# Designing a nanobody against a SocA domain antitoxin protein

The target is the type II toxin-antitoxin system antitoxin SocA domain-containing protein from Mesomycoplasma lagogenitalium.

Target sequence: MNKFKPISALLFFETFLKYCNLKKFKDWNLLTWQQKMLFFTHWAVLKKFDISLFKEEFKAFYFGTNILEVFWKQKYTVFKSEDIEKTTESKIKRELSDKFNIEDKIIDYILSVWNKLGNLTREELVILAHQLNSWKDIYDENSVGKTITNNKMKEDNLDILEKYLDIK

Starting nanobody, numbered sequentially: QVQLVESGGGLVQAGGSLRLSCAASGYIPSDIAYGWYRQAPGKERELVAGIDGSGSDPYYADSVKGRFTISRDNAKNTVYLQMNSLKPEDTAVYYCAAHYLANYALDYWGQGTQVTVSS

Co-folded model of the target and the binder:
Amino acid sequence: MNKFKPISALLFFETFLKYCNLKKFKDWNLLTWQQKMLFFTHWAVLKKFDISLFKEEFKAFYFGTNILEVFWKQKYTVFKSEDIEKTTESKIKRELSDKFNIEDKIIDYILSVWNKLGNLTREELVILAHQLNSWKDIYDENSVGKTITNNKMKEDNLDILEKYLDIK
Amino acid sequence: QVQLVESGGGLVQAGGSLRLSCAASGYIPSDIAYGWYRQAPGKERELVAGIDGSGSDPYYADSVKGRFTISRDNAKNTVYLQMNSLKPEDTAVYYCAAHYLANYALDYWGQGTQVTVSS
């Protein structure tokens, strides 16, 4: 079995946006919503499979966790929504498998996470992130942007969320 | 309200250097990031460099990597763009912007400062 190597969250996000019908989600175009979905995707895969999905670091800010590389891309590159319509889950799975060498079971789980959390608003996702000890222990209003490590995420214990995401 | 005032632009020969400054004033939230943008005549505004409150992970556009350095002085609420090895293609109006890292905040923009690089 091939050992998984962490992937670019930026490339994943661009690929996922291109092929996922995100317009069905109320807050799909909001930067905070997008950042939280990336975080919870990484967090859930880490908790379920003990796999570090993204190679970028998650930083702790007041409204939760951010990947700064994605933030600057979000600000600079206008999201091109015209190419993401009419895409199926089969197409998304093929693109992710081919581009990032991700096993189908992990891809299926990622899609499950997005379907389960995608209907939450940005406010609800922020509230959820704020309940995690990994954010609470690291966030410092006097020194914002400290890194939340995979080890801190593994120590998180939020029973309701973990049951909802089929981790427990 | 954040107010932003750029300075340091001017005319410079190719290969030269300039240092742009952006002084921020007013209410400055802790979750703020600063960006330098530029817009050449007839082109869209583009991000050149970005920096957050930590200062540890600045972002650079590929066209300026290795030549430009963004930095900030938190005591002065000032952001700098050191521009070295300037090329005529760097000619543009340079804008400082303040971004809240949470998506709810308004972006704030300076008036811009002209940089002209002669061949």
């Amino acid at each position: 079995m091939n050992k998984f190597k962490p992937i670019s969250a930026l490339l994943f996000f661009e690929t996922f946006l291109k092929y996922c019908n995100l317009k069905k989600f109320k807050d799909w175009n909001l930067l905070t919503w997008q950042q939280k979905m990336l975080f919870f995707t990484h967090w859930a895969v880490l908790k379920k499979f003990d796999i570090s999905l993204f190679k970028e670091e998650f930083k702790a800010f007041y409204f939760g966790t951010n990947i700064l590389e994605v933030f600057w891309k979000q600000k600079y590159t206008v999201f091109k929504s015209e190419d993401i319509e009419k895409t199926t889950e089969s197409k998304i799975k093929r693109e992710l498998s081919d581009k990032f060498n991700i096993e189908d079971k992990i891809i299926d789980y990622i899609l499950s996470v997005w379907n389960k959390l995608g209907n939450l608003t940005r406010e609800e996702l922020v509230i959820l992130a704020h309940q995690l000890n990994s954010w609470k222990d690291i966030y410092d209003e006097n020194s914002v942007g400290k890194t939340i490590t995979n080890n801190k995420m593994k120590e998180d214990n939020l029973d309701i969320l973990e049951k909802y995401l089929d981790i427990k | 309200q954040v107010q932003l005032v750029e300075s340091g632009g001017g005319l410079v020969q190719a290969g030269g250097s300039l240092r742009l400054s952006c002084a921020a004033s007013g209410y400055i939230p802790s979750d703020i990031a600063y960006g330098w943008y530029r817009q050449a005549p007839g082109k869209e505004r583009e991000l050149v460099a970005g920096i957050d409150g930590s200062g540890s992970d600045p972002y650079y556009a590929d066209s300026v990597k290795g030549r430009f350095t963004i930095s900030r002085d938190n005591a002065k609420n000032t952001v700098y763009l050191q521009m070295n090895s300037l090329k005529p293609e760097d000619t543009a109006v340079y804008y400082c912007a303040a971004h809240y890292l949470a998506n709810y905040a308004l972006d704030y923009w300076g008036q811009g400062t002209q940089v002209t690089v002669s061949s």

All structures and binding effects described here are computed predictions, not measurements.

1. What does S56R/A102E do? The binder's S56, in CDR2, grazes target K59, while A102, in CDR3, rests against target F63. Predicted affinity increases, and both swaps are kept. R56 hydrogen-bonds to the target backbone at V144 and G145, and E102 keeps the F63 contact while adding hydrogen bonds to target T32. The longer side chains probably reach new polar partners, though neither swap can take sole credit.

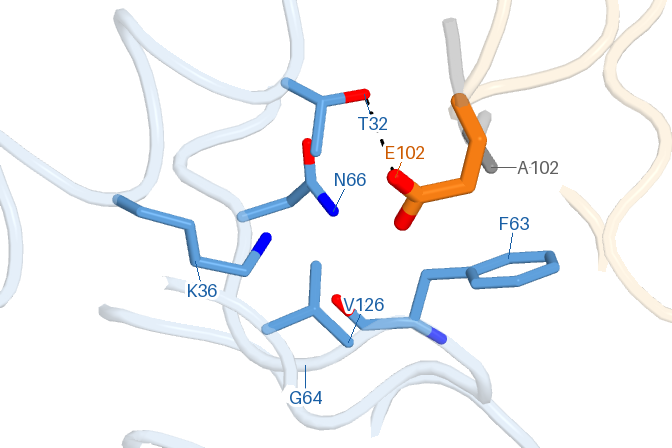
A102E near target T32, F63 and N66, with the old side chain gray, the new one orange and target residues blue. Throughout, dashed lines are the polar contacts of just the one model drawn; a bond that most other predictions lack is treated as absent in the text.

2. How does N103D fare? This CDR3 asparagine has no lasting contact with the target. The variant is expected to be a stronger binder and becomes the best design so far. D103 forms a salt bridge with target R122, lies against L30 and L31, and hydrogen-bonds to T32 and the backbone of L31 and T32. Aspartate is about the size of asparagine, so its negative charge is the likely advantage.

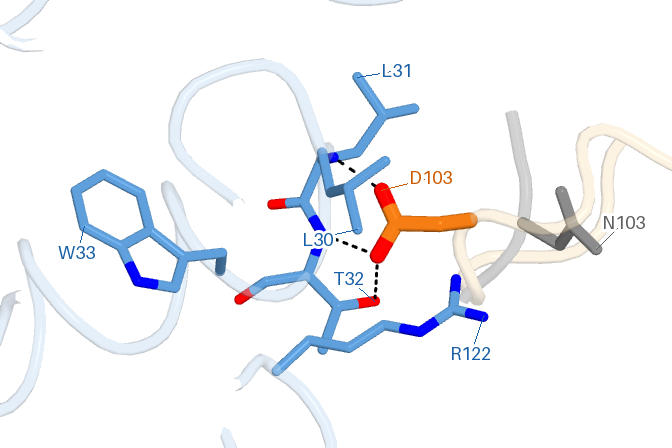
N103D beside target L30, L31, T32 and R122.

3. What follows from A33V? In CDR1, A33 sits against target F71 and W72. Predicted binding is reduced, so alanine stays. Valine touches the same rings, but binder R56 loses its bond to target G145, and binder D57 lies near the similarly charged target E57. These shifts may outweigh a new hydrogen bond from binder D31 to the backbone of target F63.

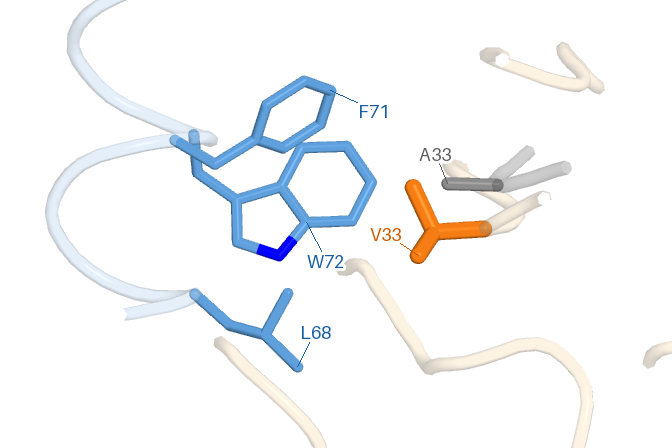
A33V beside target L68, F71 and W72.

4. What happens with R56I/E102L? R56 hydrogen-bonds to the backbone of target G145, while E102 bonds to target T32 and touches F63. Predicted affinity decreases sharply, and the variant is dropped. It cannot be placed reliably on the target, so its contacts are unknown. Neither new side chain can form hydrogen bonds, which is a plausible cause.

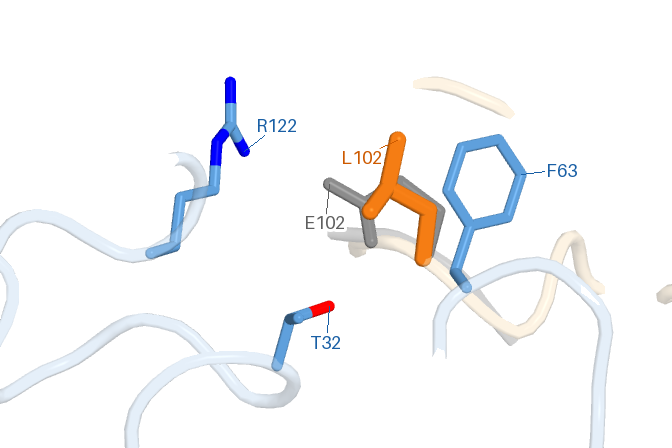
E102L with target T32, F63 and R122.

5. What about Y59M/L101F? Y59, in CDR2, leans on target W72, and L101, in CDR3, meets target F61, N66 and F71. Predicted binding is essentially unchanged, and neither swap is kept. Both new residues retain those partners, and F101 adds target L68 and a backbone hydrogen bond to T32. Among other shifts, binder D31 lets go of target Y62, so gains and losses may cancel.

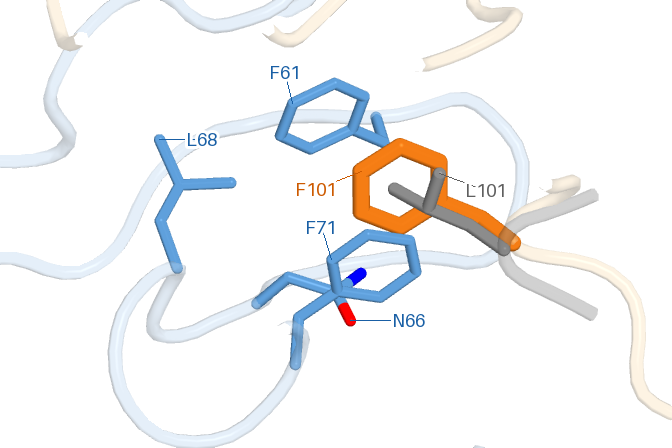
L101F among target F61, N66, L68 and F71.

6. How does R56N compare? The arginine donates a hydrogen bond to the backbone of target G145. This swap is expected to reduce affinity, so R56 remains. N56 finds no stable partner, probably because it is too short to reach that target loop.

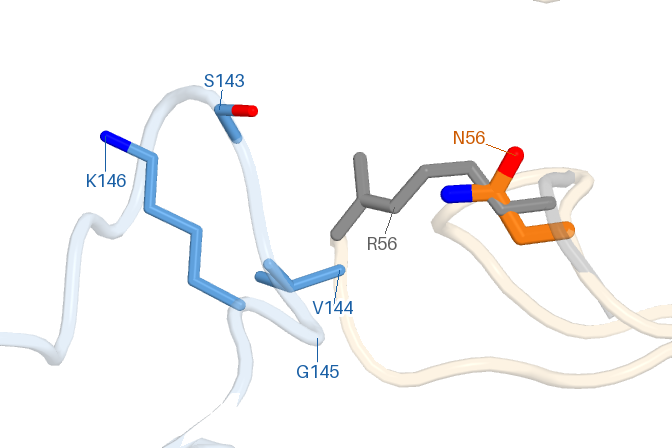
R56N near target S143, V144, G145 and K146.

7. What does H99E do? H99, in CDR3, lies against target F71, W72 and K75. Predicted affinity holds about level, and histidine stays. E99 gives up that packing for a salt bridge with K75, while binder D107 loses its own bridge to that lysine. One acid appears to stand in for the other.

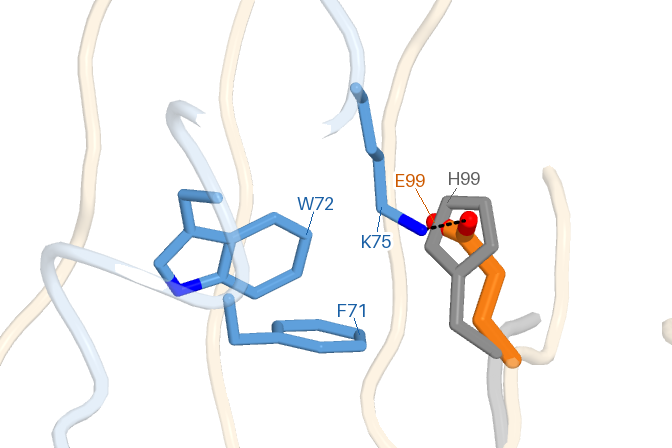
H99E beside target F71, W72 and K75.

8. What comes of Y34T/D107S? Y34, in CDR1, only brushes target W72, while D107, in CDR3, pairs with target K75. The variant is expected to be a weaker binder and is set aside. T34 remains peripheral, S107 has no steady partner, and binder H99 also loses contact with K75. Leaving that lysine without an acidic partner may be the cost, though Y34T could contribute.

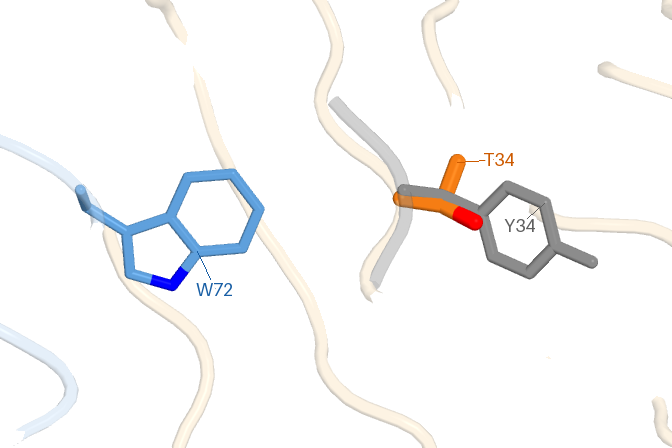
Y34T near target W72.

9. What is the effect of D103H? D103 touches target L30 and L31, hydrogen-bonds to L31 and T32, and pairs with R122. Predicted affinity decreases, so aspartate is retained. H103 makes only glancing contact with T32 and R122. A bulkier, mostly neutral ring seems a poor substitute for the carboxylate in this network.

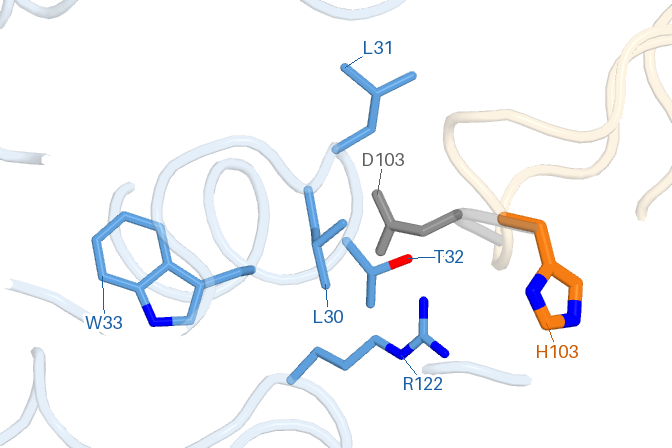
D103H beside target L30, L31, T32 and R122.

10. How does S54G fare? S54, in CDR2, skims target V144 and G145. Predicted binding is about the same, and serine stays. G54 still brushes V144, suggesting that the serine side chain contributes little in this design.

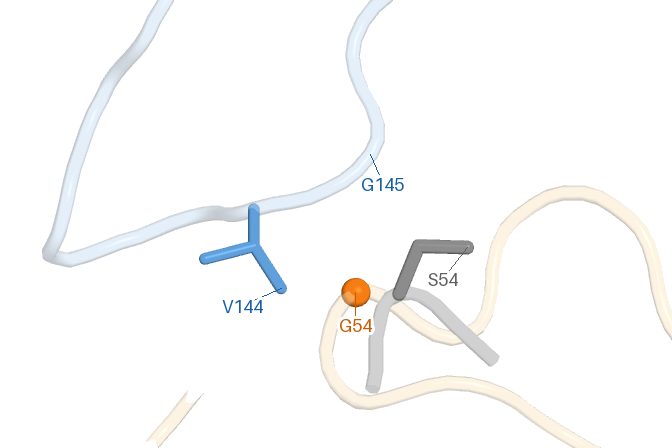
S54G near target V144 and G145.

11. What happens with A33V/D57N? A33 contacts target F71 and W72, and D57, in CDR2, forms a salt bridge with target K59. The pair is expected to enhance affinity, making this the best design so far. V33 keeps both aromatic partners. N57 hydrogen-bonds to target K59 and the G145 backbone and rests against L68. Binder R56 releases its G145 bond, while binder S54 gains one to the backbone of target V144. Since A33V alone lowers predicted affinity, D57N appears to make the difference, perhaps because a neutral amide can engage K59 without repelling target E57.

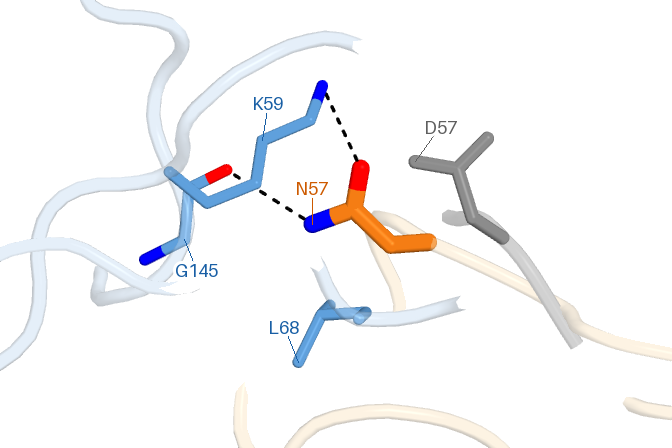
D57N with target K59, L68 and G145.

12. What does R56Y/L101R do? R56 now hydrogen-bonds to target S143 and V144 and lies along G145 and K146, while L101 nestles against target F61, L68 and F71. Predicted binding is greatly reduced, and both swaps are discarded. Y56 scarcely reaches S143. R101 keeps F61 and bonds to target N66 but loses L68 and F71. The lost loop bonds and a charge placed in a hydrophobic patch could both be responsible.

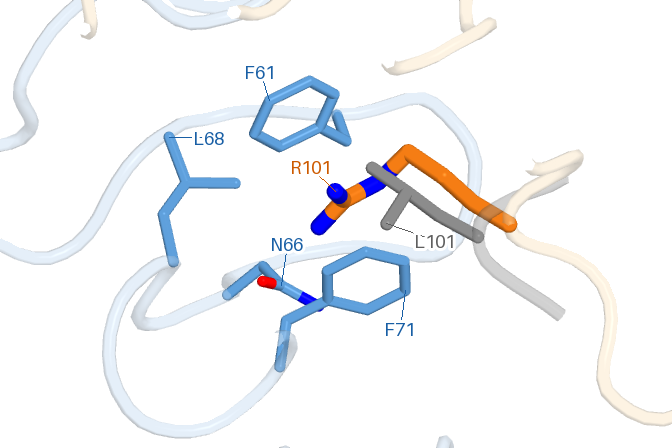
L101R among target F61, N66, L68 and F71.

13. What about D31Q/Y100M? D31, in CDR1, contacts target F61, Y62 and F63, bonding to the backbone of the latter two, and Y100, in CDR3, touches F63. Predicted affinity hardly moves, and neither swap is adopted. Q31 holds on to Y62 and adds a hydrogen bond to target Y139, while M100 only grazes target F71. The new bond may offset the lost contacts.

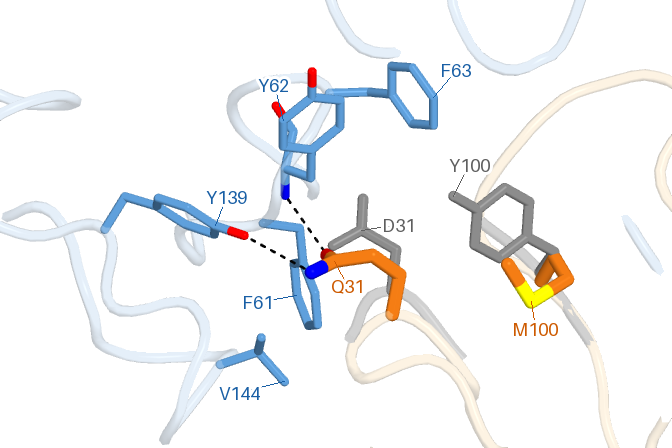
D31Q/Y100M with target F61, Y62, F63 and Y139.

14. How does S30R/Y34F compare? S30, in CDR1, lightly touches target Y62, Y139, E141 and V144, and Y34 brushes target W72. Predicted binding is effectively unchanged, so the pair is left out. R30 settles against Y62, and F34 stays marginal. Both positions probably lie at the rim of the interface.

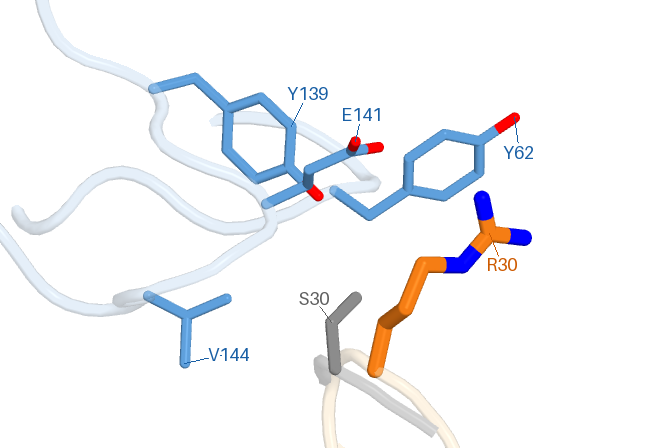
S30R near target Y62, Y139, E141 and V144.

15. What does S30R do alone? The serine has only those faint contacts around target Y62. The variant is expected to bind about as well as the best design so far and is not kept. R30 again lies against Y62, a contact that apparently adds little.

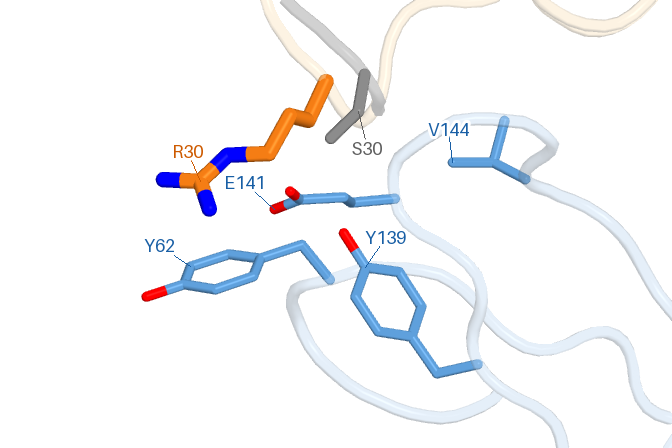
S30R with target Y62, Y139, E141 and V144.

16. What does Y34F do alone? The tyrosine makes slight contact with target W72. Predicted affinity stays much the same, and Y34 remains. F34 sits just as loosely beside W72, suggesting that the hydroxyl is dispensable.

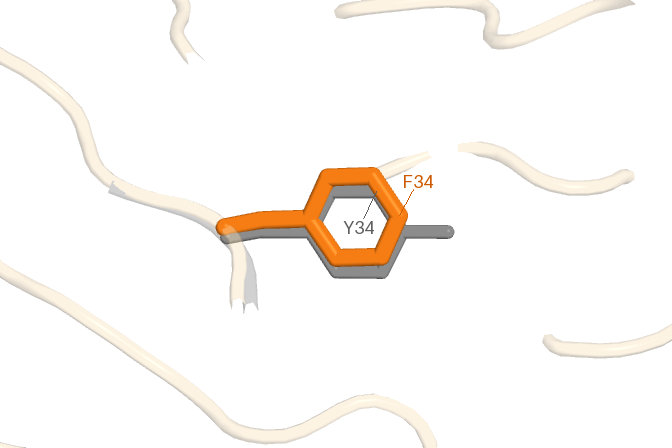
Y34F, with no target residue close enough to be drawn.

The best design overall is variant 11, which carries A33V/S56R/D57N/A102E/N103D. It has a confidently modelled interface and is expected to be a far stronger binder than the starting nanobody.

Final sequence: QVQLVESGGGLVQAGGSLRLSCAASGYIPSDIVYGWYRQAPGKERELVAGIDGSGRNPYYADSVKGRFTISRDNAKNTVYLQMNSLKPEDTAVYYCAAHYLEDYALDYWGQGTQVTVSS

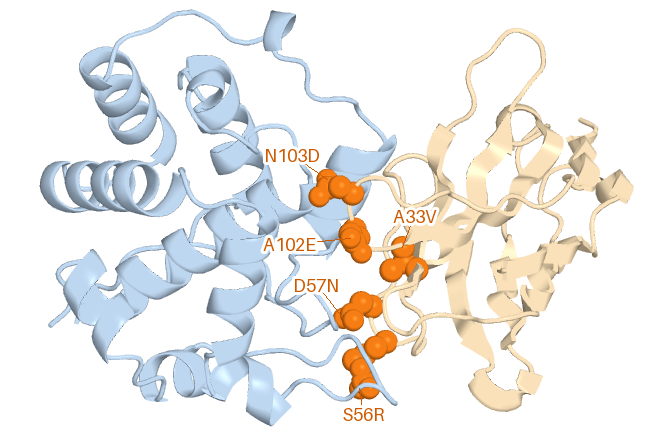
The whole final complex, with the target pale blue, the binder pale orange and side chains that differ from the start as orange spheres.

The predictions favor a binder that covers the target's hydrophobic surface and anchors itself with polar contacts. In CDR3, they favor acids: D103 for target L31, T32 and R122, E102 for R122 in the final model, and a partner for target K75, here D107. In CDR2, they favor the long, polar R56 along the target's S143 to K146 loop and the neutral N57 beside target K59.

Binder V33, Y59, H99 and L101 cover target F61, L68, F71 and W72, while binder D31 holds the backbone of target Y62 and F63. Several swaps here leave predicted affinity level, and extra contact from position 30 brings no clear gain. The predictions argue against histidine at 103, asparagine at 56, and valine at 33 without N57. On the less direct evidence of paired swaps, they also disfavor isoleucine or tyrosine at 56, leucine at 102, arginine at 101, and leaving target K75 unpaired.